# Side-chain swaps in a minibinder against a bacterial peptidase M15A domain protein

The starting design was an 83-residue minibinder modelled against a bacterial peptidase M15A C-terminal domain-containing protein.

Target sequence: MLQVKIENFSKTEIACKCCGKINVSDKGLICLQAFRYYLNNKFKKNIRLNIESACRCIKHNKEEGGEKLSRHECETKKSDAFDLTSSDIDYRTIYQEAVACKLFSTVIRYDKKHFVHVDTRPRGNYGIEAWGWNK

Starting binder: NRERERERLRRELERLFEQIIELVRRLRDRGDFDDYDINYVYEGDGDDDNNFIYEFSEGYPNAAAIAELQQILQQIKDVIAAQ

Computed backbone of the complex, before any changes:
Amino acid sequence: MLQVKIENFSKTEIACKCCGKINVSDKGLICLQAFRYYLNNKFKKNIRLNIESACRCIKHNKEEGGEKLSRHECETKKSDAFDLTSSDIDYRTIYQEAVACKLFSTVIRYDKKHFVHVDTRPRGNYGIEAWGWNK
Amino acid sequence: NRERERERLRRELERLFEQIIELVRRLRDRGDFDDYDINYVYEGDGDDDNNFIYEFSEGYPNAAAIAELQQILQQIKDVIAAQ
């Protein structure tokens, strides 16, 4: 049996807040861990990331206003989405670095809620799409 | 000297990030290869200081690619620690 070590993130942060379901992408978790290392190297100190939301069951996804094909939805597929904040850097800095590190294919800055959504959805040859939302 | 060693480690880290980015891109574009059972060995609270380990079967699609990603991730961690 192969073991993948993911440090610095808790089961509680990843699990659906409604029901506790965890069905999360290995690729997504590895990218998130690599992003944590990228930040630590960039800023030369331990940069904490908080996962405000990851897995969502269908019910919870609807309650959060999520689309049926949301990358957070984890009942019909593995979730590869993470909504991130930090105690150490501003959400706008998270956005900037999430784009720059090239580990994620989607990066969305939420300018009213002050978090950053990242995911690793397939995009073929189009690379990274990143934008801000006034939400 | 120490400056040359720092430059070597910086270049190595850049190379490792390029490798993990490319492998992630290929896995991402292959579709539904993320269909592994995950067995979480440790859990923590919402603080970033906690760790957990999860396990998956060697027989899953992309198991070799995921193992390669983990090896690159470990090398990145090791290079950062050496700086």

The binder's second strand ran alongside the target's N-terminal segment, with Asn50, Phe52, Tyr54 and Phe56 making backbone hydrogen bonds to it. Both binder helices lay against the target helix that carries Ile30, Ala34 and Tyr37.

All structures and outcomes here were computed, and none was measured. Each round applied one or more swaps to the template, meaning the best design up to that point. Swaps always refer to binder residues.

## Glu55Gln + Gln70Glu

Glu55Gln + Gln70Glu was disfavored by the calculation and dropped. Glu55, on the second strand, had touched target Met1 and hydrogen-bonded to Gln3, while Gln70, on the second helix, had rested on target Val4. The variant could not be placed reliably, so neither swap can be singled out.

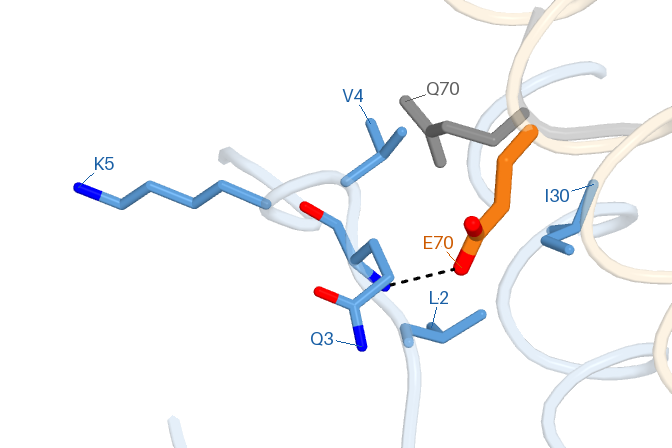
Gln70Glu near target Leu2, Gln3, Val4, Lys5 and Ile30, with the old side chain gray, the new one orange and the target's residues blue. In every panel, a dashed line is a polar contact in that particular model; the text follows the consensus of the predictions, so the two can differ.

## Leu69Glu

With Leu69Glu, computed binding went down sharply, and the template kept its leucine. This second-helix residue had lain against target Ile30, and the glutamate variant found no dependable binding position. Pressing a charge against a hydrophobic side chain probably cost too much in lost hydration.

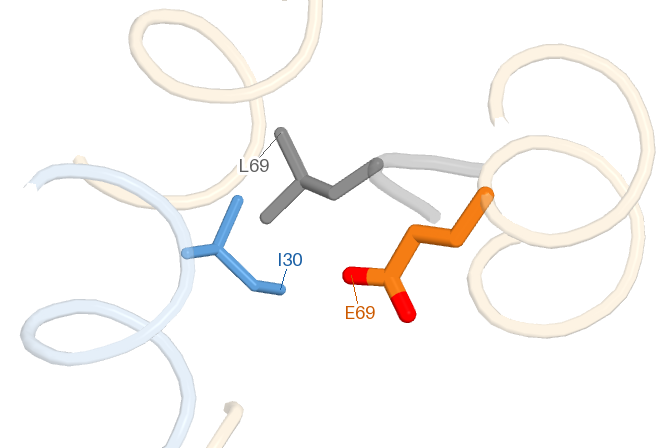
Leu69Glu beside target Ile30.

## Ile20Leu + Asn50Gly

Ile20Leu + Asn50Gly made the modelled interaction stronger, and both swaps entered the template. On the first helix, Ile20 had only grazed target Ile30, Ala34 and Leu103, whereas leucine settled against Leu103. Gly50 kept the asparagine's backbone bonds to target Asn8 and Phe9, which need no side chain. Better hydrophobic fit may explain the gain, but the swaps were not tested separately.

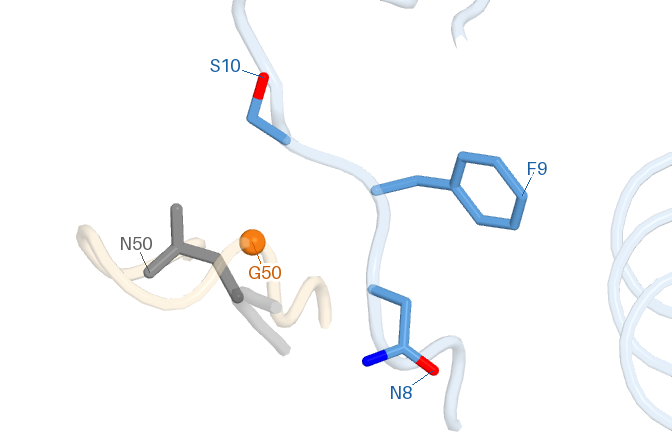
Asn50Gly beside target Asn8, Phe9 and Ser10.

## Phe17Tyr

The calculation favored Phe17Tyr, which was carried forward. On the first helix, phenylalanine had touched target Tyr37 and Tyr38; tyrosine met Tyr37, Asn40 and Asn41 as the binder shifted. Binder Glu14 gained a salt bridge to target Lys44, and Leu20 moved from target Leu103 to Ala34 and Tyr37. The added hydroxyl plausibly suited the polar asparagines, although the whole rearrangement may have contributed.

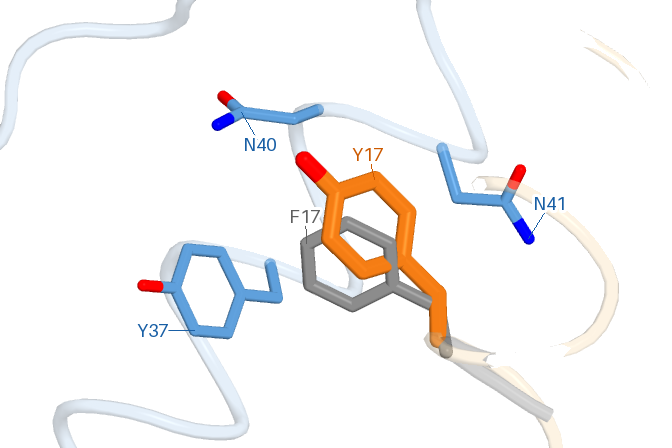
Phe17Tyr near target Tyr37, Asn40 and Asn41, with the old binder laid onto the new pose.

## Phe52Leu

Phe52Leu left the modelled interaction much weaker and was discarded. From the second strand, the ring had reached target Phe9, Ile14 and Leu29. Leucine kept the backbone bond to target Ile6 but lost that packing, suggesting that it was too small to fill this hydrophobic pocket.

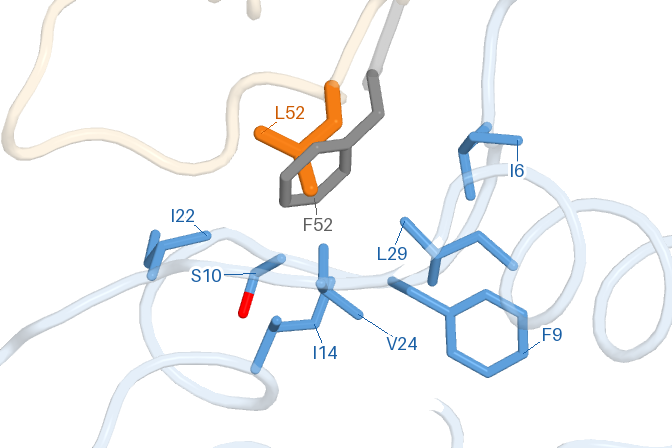
Phe52Leu among target Ile6, Phe9, Ser10, Ile14, Ile22, Val24 and Leu29.

## Glu55Arg

Computed binding was essentially unchanged by Glu55Arg, so glutamate stayed. Arginine still touched target Met1 but gave up the hydrogen bond to Gln3, and binder Asp34 lost its salt bridge to target Lys27. Tolerance of a charge reversal suggests that position 55 depended little on its charge.

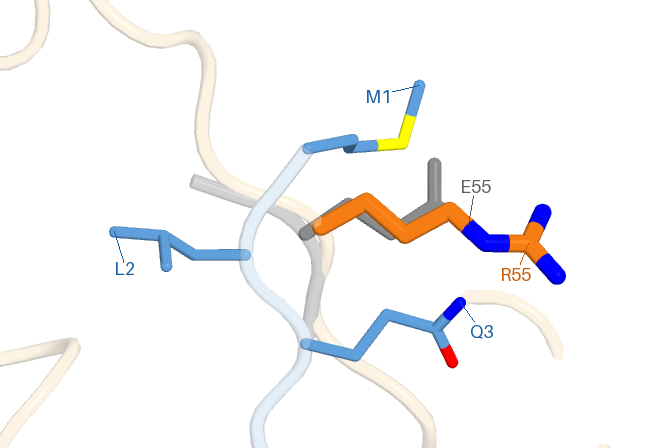
Glu55Arg near target Met1, Leu2 and Gln3.

## Gly46Asp + Ile53Thr

Computed binding went up with Gly46Asp + Ile53Thr, and the pair joined the template. Gly46, on the first strand, had made backbone bonds to target Lys11 and Thr12; aspartate instead lay against Lys11, where a negative charge could be welcome. Thr53, on the second strand, kept isoleucine's contact with target Gln3.

The binder shifted again, and Tyr17 hydrogen-bonded to the backbone of target Ala34 and Tyr38, while the Glu14 salt bridge disappeared. The gain cannot be assigned to either swap alone.

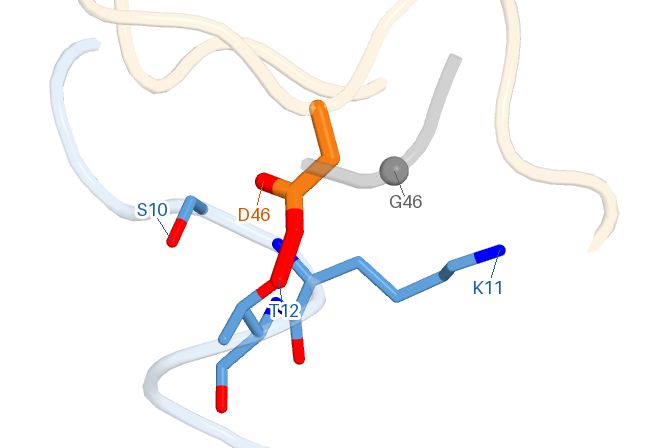
Gly46Asp near target Ser10, Lys11 and Thr12.

## Ile21Val

Ile21Val made no real difference to the calculation and was not adopted. The shorter first-helix side chain still touched target Lys102 and now also met Leu103. Either branched hydrophobic residue apparently served here.

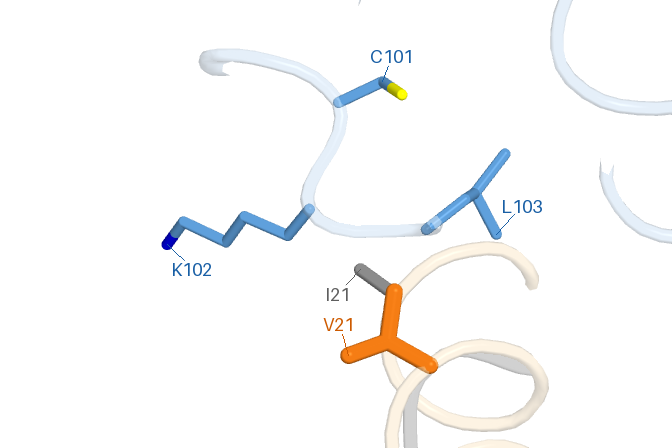
Ile21Val near target Cys101, Lys102 and Leu103.

## Phe33Trp + Leu69Gln

The calculation strongly disfavored Phe33Trp + Leu69Gln, and the template stood. At loop position 33, tryptophan extended phenylalanine's contact with target Lys27 to Asp26 and Ile30. Gln69 kept leucine's contact with target Ile30 but lost Lys27, and binder Tyr17 lost its bonds to the target backbone. A polar residue at 69 is a reasonable suspect, given the glutamate result, but the larger ring may also have interfered.

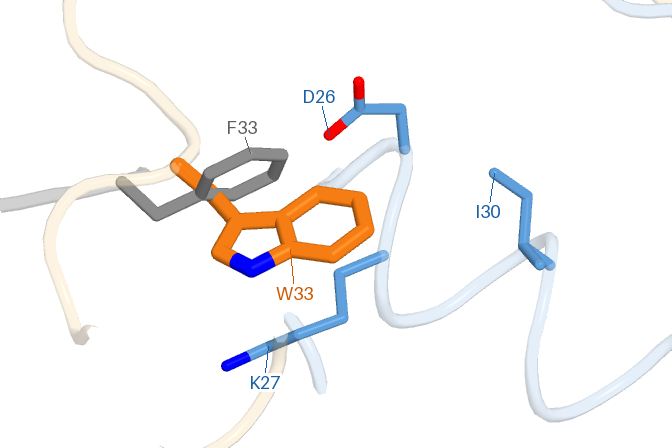
Phe33Trp beside target Asp26, Lys27 and Ile30.

## Tyr36Glu + Glu58Gly

Tyr36Glu + Glu58Gly lowered computed binding greatly and was rejected. Both positions lay in loops, where Tyr36 had brushed target Lys78 and Glu58 had rested on target Leu2. Neither replacement held a lasting contact. The binder shifted and Tyr17 lost its bonds to the target backbone, so the cost may have arisen away from the swaps.

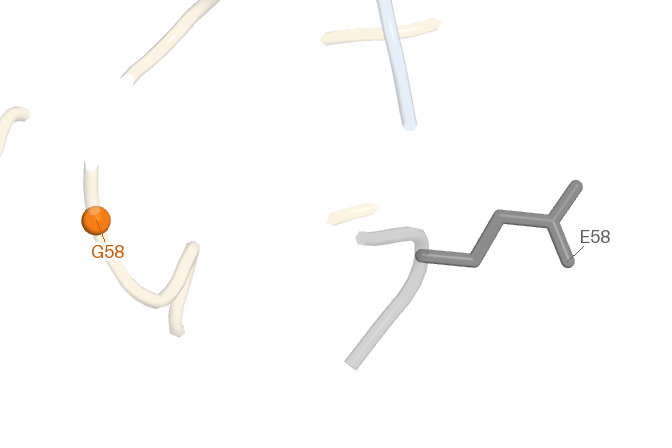
Glu58Gly with the old binder laid onto the new pose and no target residue close enough to be drawn.

## Glu58Asp

The modelled interaction got weaker with Glu58Asp, so Glu58 remained. Aspartate has the same charge on a shorter arm, and it scarcely reached target Leu2. Binder Arg28 also lost a hydrogen bond to the backbone of target Gly127. Reduced reach may have mattered, as it may have with glycine.

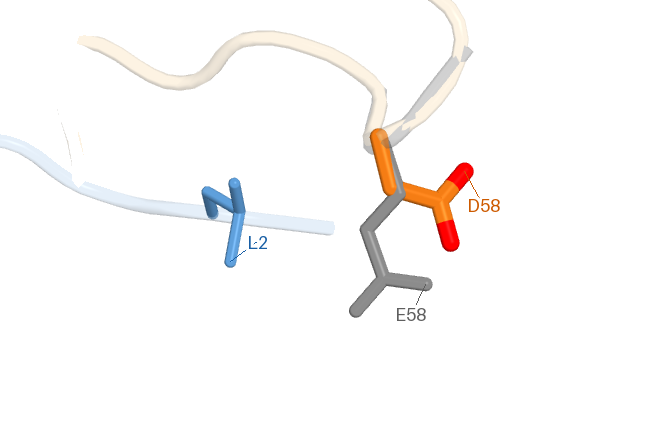
Glu58Asp beside target Leu2.

## Gln70Trp

Gln70Trp was favored by the calculation and became part of the template. Glutamine had made only glancing contact with target Gln3, Val4, Lys5 and Ile30, whereas tryptophan lay against Val4 and Lys5. Its broad ring probably covered this strand surface better than a small polar group could. Binder Phe52 also gained a backbone bond to target Phe9. Glu58 lost its contact with target Leu2, so that contact was evidently dispensable in this design.

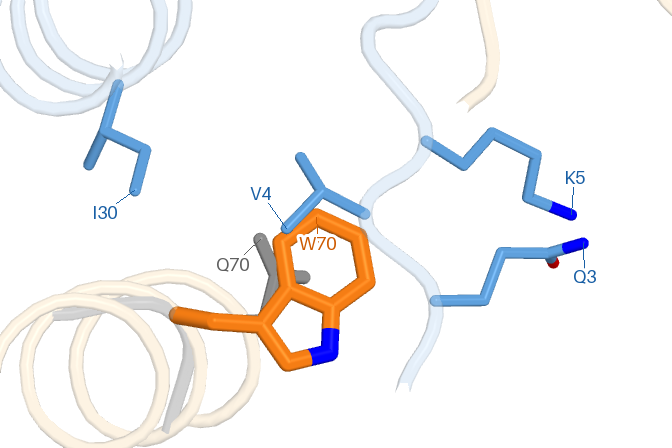
Gln70Trp near target Gln3, Val4, Lys5 and Ile30.

## Tyr54Gly

Computed binding fell steeply with Tyr54Gly, which was set aside. From the second strand, tyrosine had contacted target Val4, Asp26 and Leu29 and hydrogen-bonded to Asp26. Glycine kept only the backbone bond to Val4. As at position 52, strand pairing seemed insufficient without a large side chain, and glycine may also have loosened the strand.

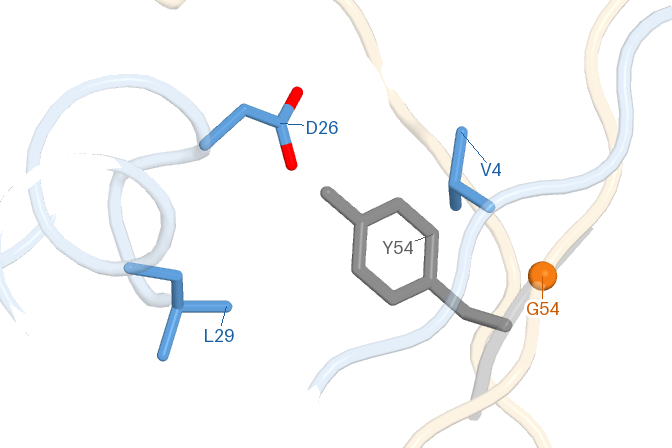
Tyr54Gly near target Val4, Asp26 and Leu29.

## Leu13Ala + Leu27Ala

Leu13Ala + Leu27Ala was heavily disfavored and went no further. These first-helix leucines had only skimmed target Asn41 and Lys27, respectively, and the alanines did likewise, so direct contacts do not explain the loss. Elsewhere, binder Tyr17 lost its bonds to target Ala34 and Tyr38, and Leu20 left target Leu103. The leucines may have supported the binder's own fold.

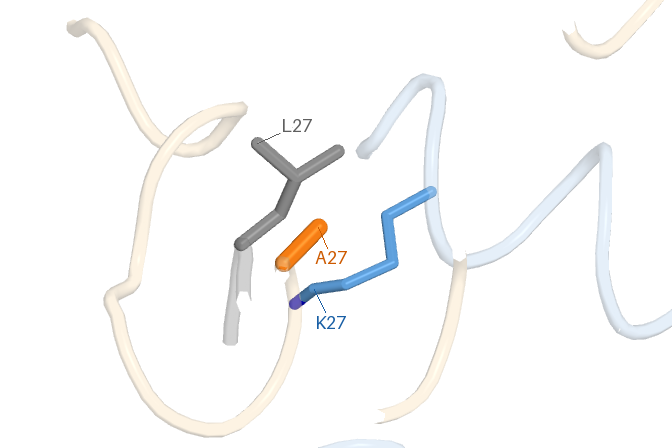
Leu27Ala beside target Lys27.

## Arg28Asn + Ile76Val

Under Arg28Asn + Ile76Val the modelled interaction weakened, and neither swap was kept. Arg28, on the first helix, had lain against target Lys27 and Ser105. Asparagine touched Lys27 and Pro122 and hydrogen-bonded to Lys27 and the Thr120 backbone, but neighboring binder Asp29 lost its bonds to the backbone of target Arg123 and Gly124. On the second helix, Val76 still met target Tyr37, as isoleucine had. New hydrogen bonds did not guarantee a gain, though the responsible swap is unknown.

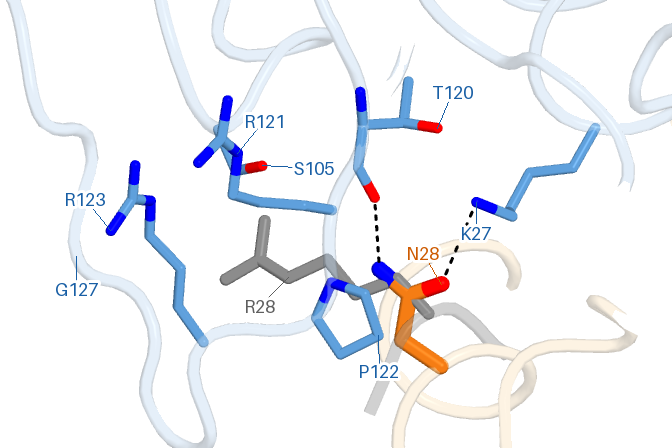
Arg28Asn near target Lys27, Ser105, Thr120, Arg121, Pro122, Arg123 and Gly127.

## Tyr60Lys + Lys77Tyr

Tyr60Lys + Lys77Tyr drove computed binding far down, leaving the template as it was. Loop residue Tyr60 had hydrogen-bonded to target Asp26 and Lys78. Lys77, on the second helix, had formed a salt bridge with target Glu7 and leaned on Tyr37. The variant gave no trustworthy arrangement, and disrupting either set of contacts could have been the cause.

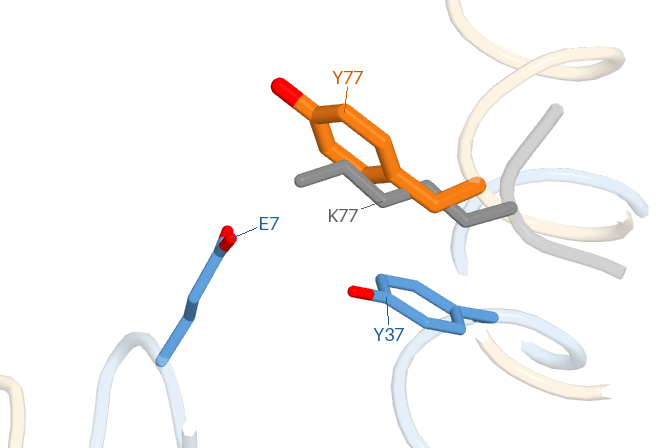
Lys77Tyr near target Glu7 and Tyr37.

## Phe52Tyr

Phe52Tyr left the modelled interaction about level, and phenylalanine was retained. Tyrosine preserved the backbone bonds to target Ile6 and Phe9 and the contacts with Lys11, Ile14, Ile22 and Leu29, and added Ser10. Binder Tyr60 lost its bond to target Asp26. Set beside the leucine result, this suggests that the pocket needed an aromatic ring and tolerated a hydroxyl.

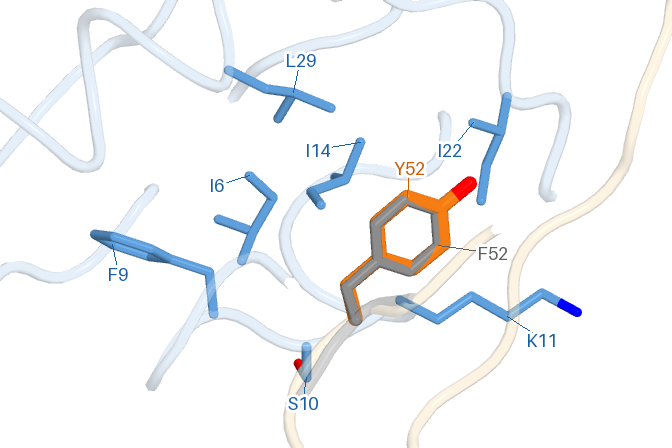
Phe52Tyr among target Ile6, Phe9, Ser10, Lys11, Ile14, Ile22 and Leu29.

## The resulting design

The best design overall carried Phe17Tyr + Ile20Leu + Gly46Asp + Asn50Gly + Ile53Thr + Gln70Trp. Its computed binding was far above that of the start, and its interface was predicted with confidence.

Final binder: NRERERERLRRELERLYEQLIELVRRLRDRGDFDDYDINYVYEGDDDDDGNFTYEFSEGYPNAAAIAELWQILQQIKDVIAAQ

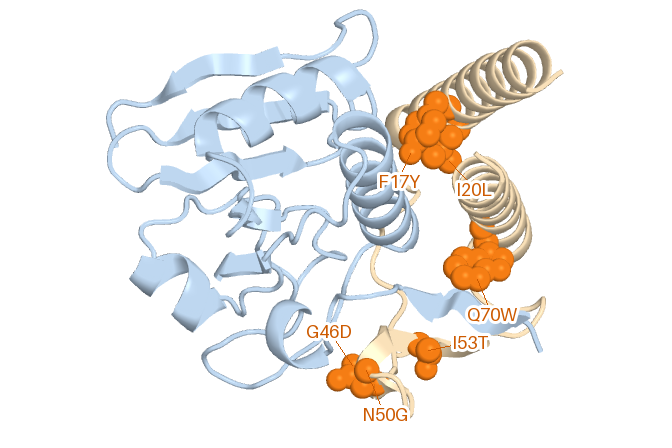
The whole final complex, with the target pale blue, the binder pale orange and the side chains that differ from the start as orange spheres.

## What the predictions favor against this target

The predictions favored a strand paired with the target's N-terminal segment and backed by large aromatic side chains. Binder position 52 took phenylalanine or tyrosine against target Ile14, Ile22 and Leu29, Tyr54 bridged target Val4, Asp26 and Leu29, and Trp70 covered target Val4 and Lys5 from the second helix. Along the target helix, they favored hydrophobic Leu69 against Ile30 and Tyr17, which ended up bonded to the backbone of Ala34 and Tyr38. Leu20, Asp46, Gly50 and Thr53 had support only as members of pairs, while positions 21 and 55 tolerated the single swaps tried.

The calculation disfavored shrinking the aromatics at 52 or 54, placing a charge at 69 and shortening Glu58. Paired swaps also advised caution about a neutral polar residue at 69, replacing the polar contacts of Tyr60 and Lys77, and trimming Leu13 and Leu27, even though those leucines hardly met the target.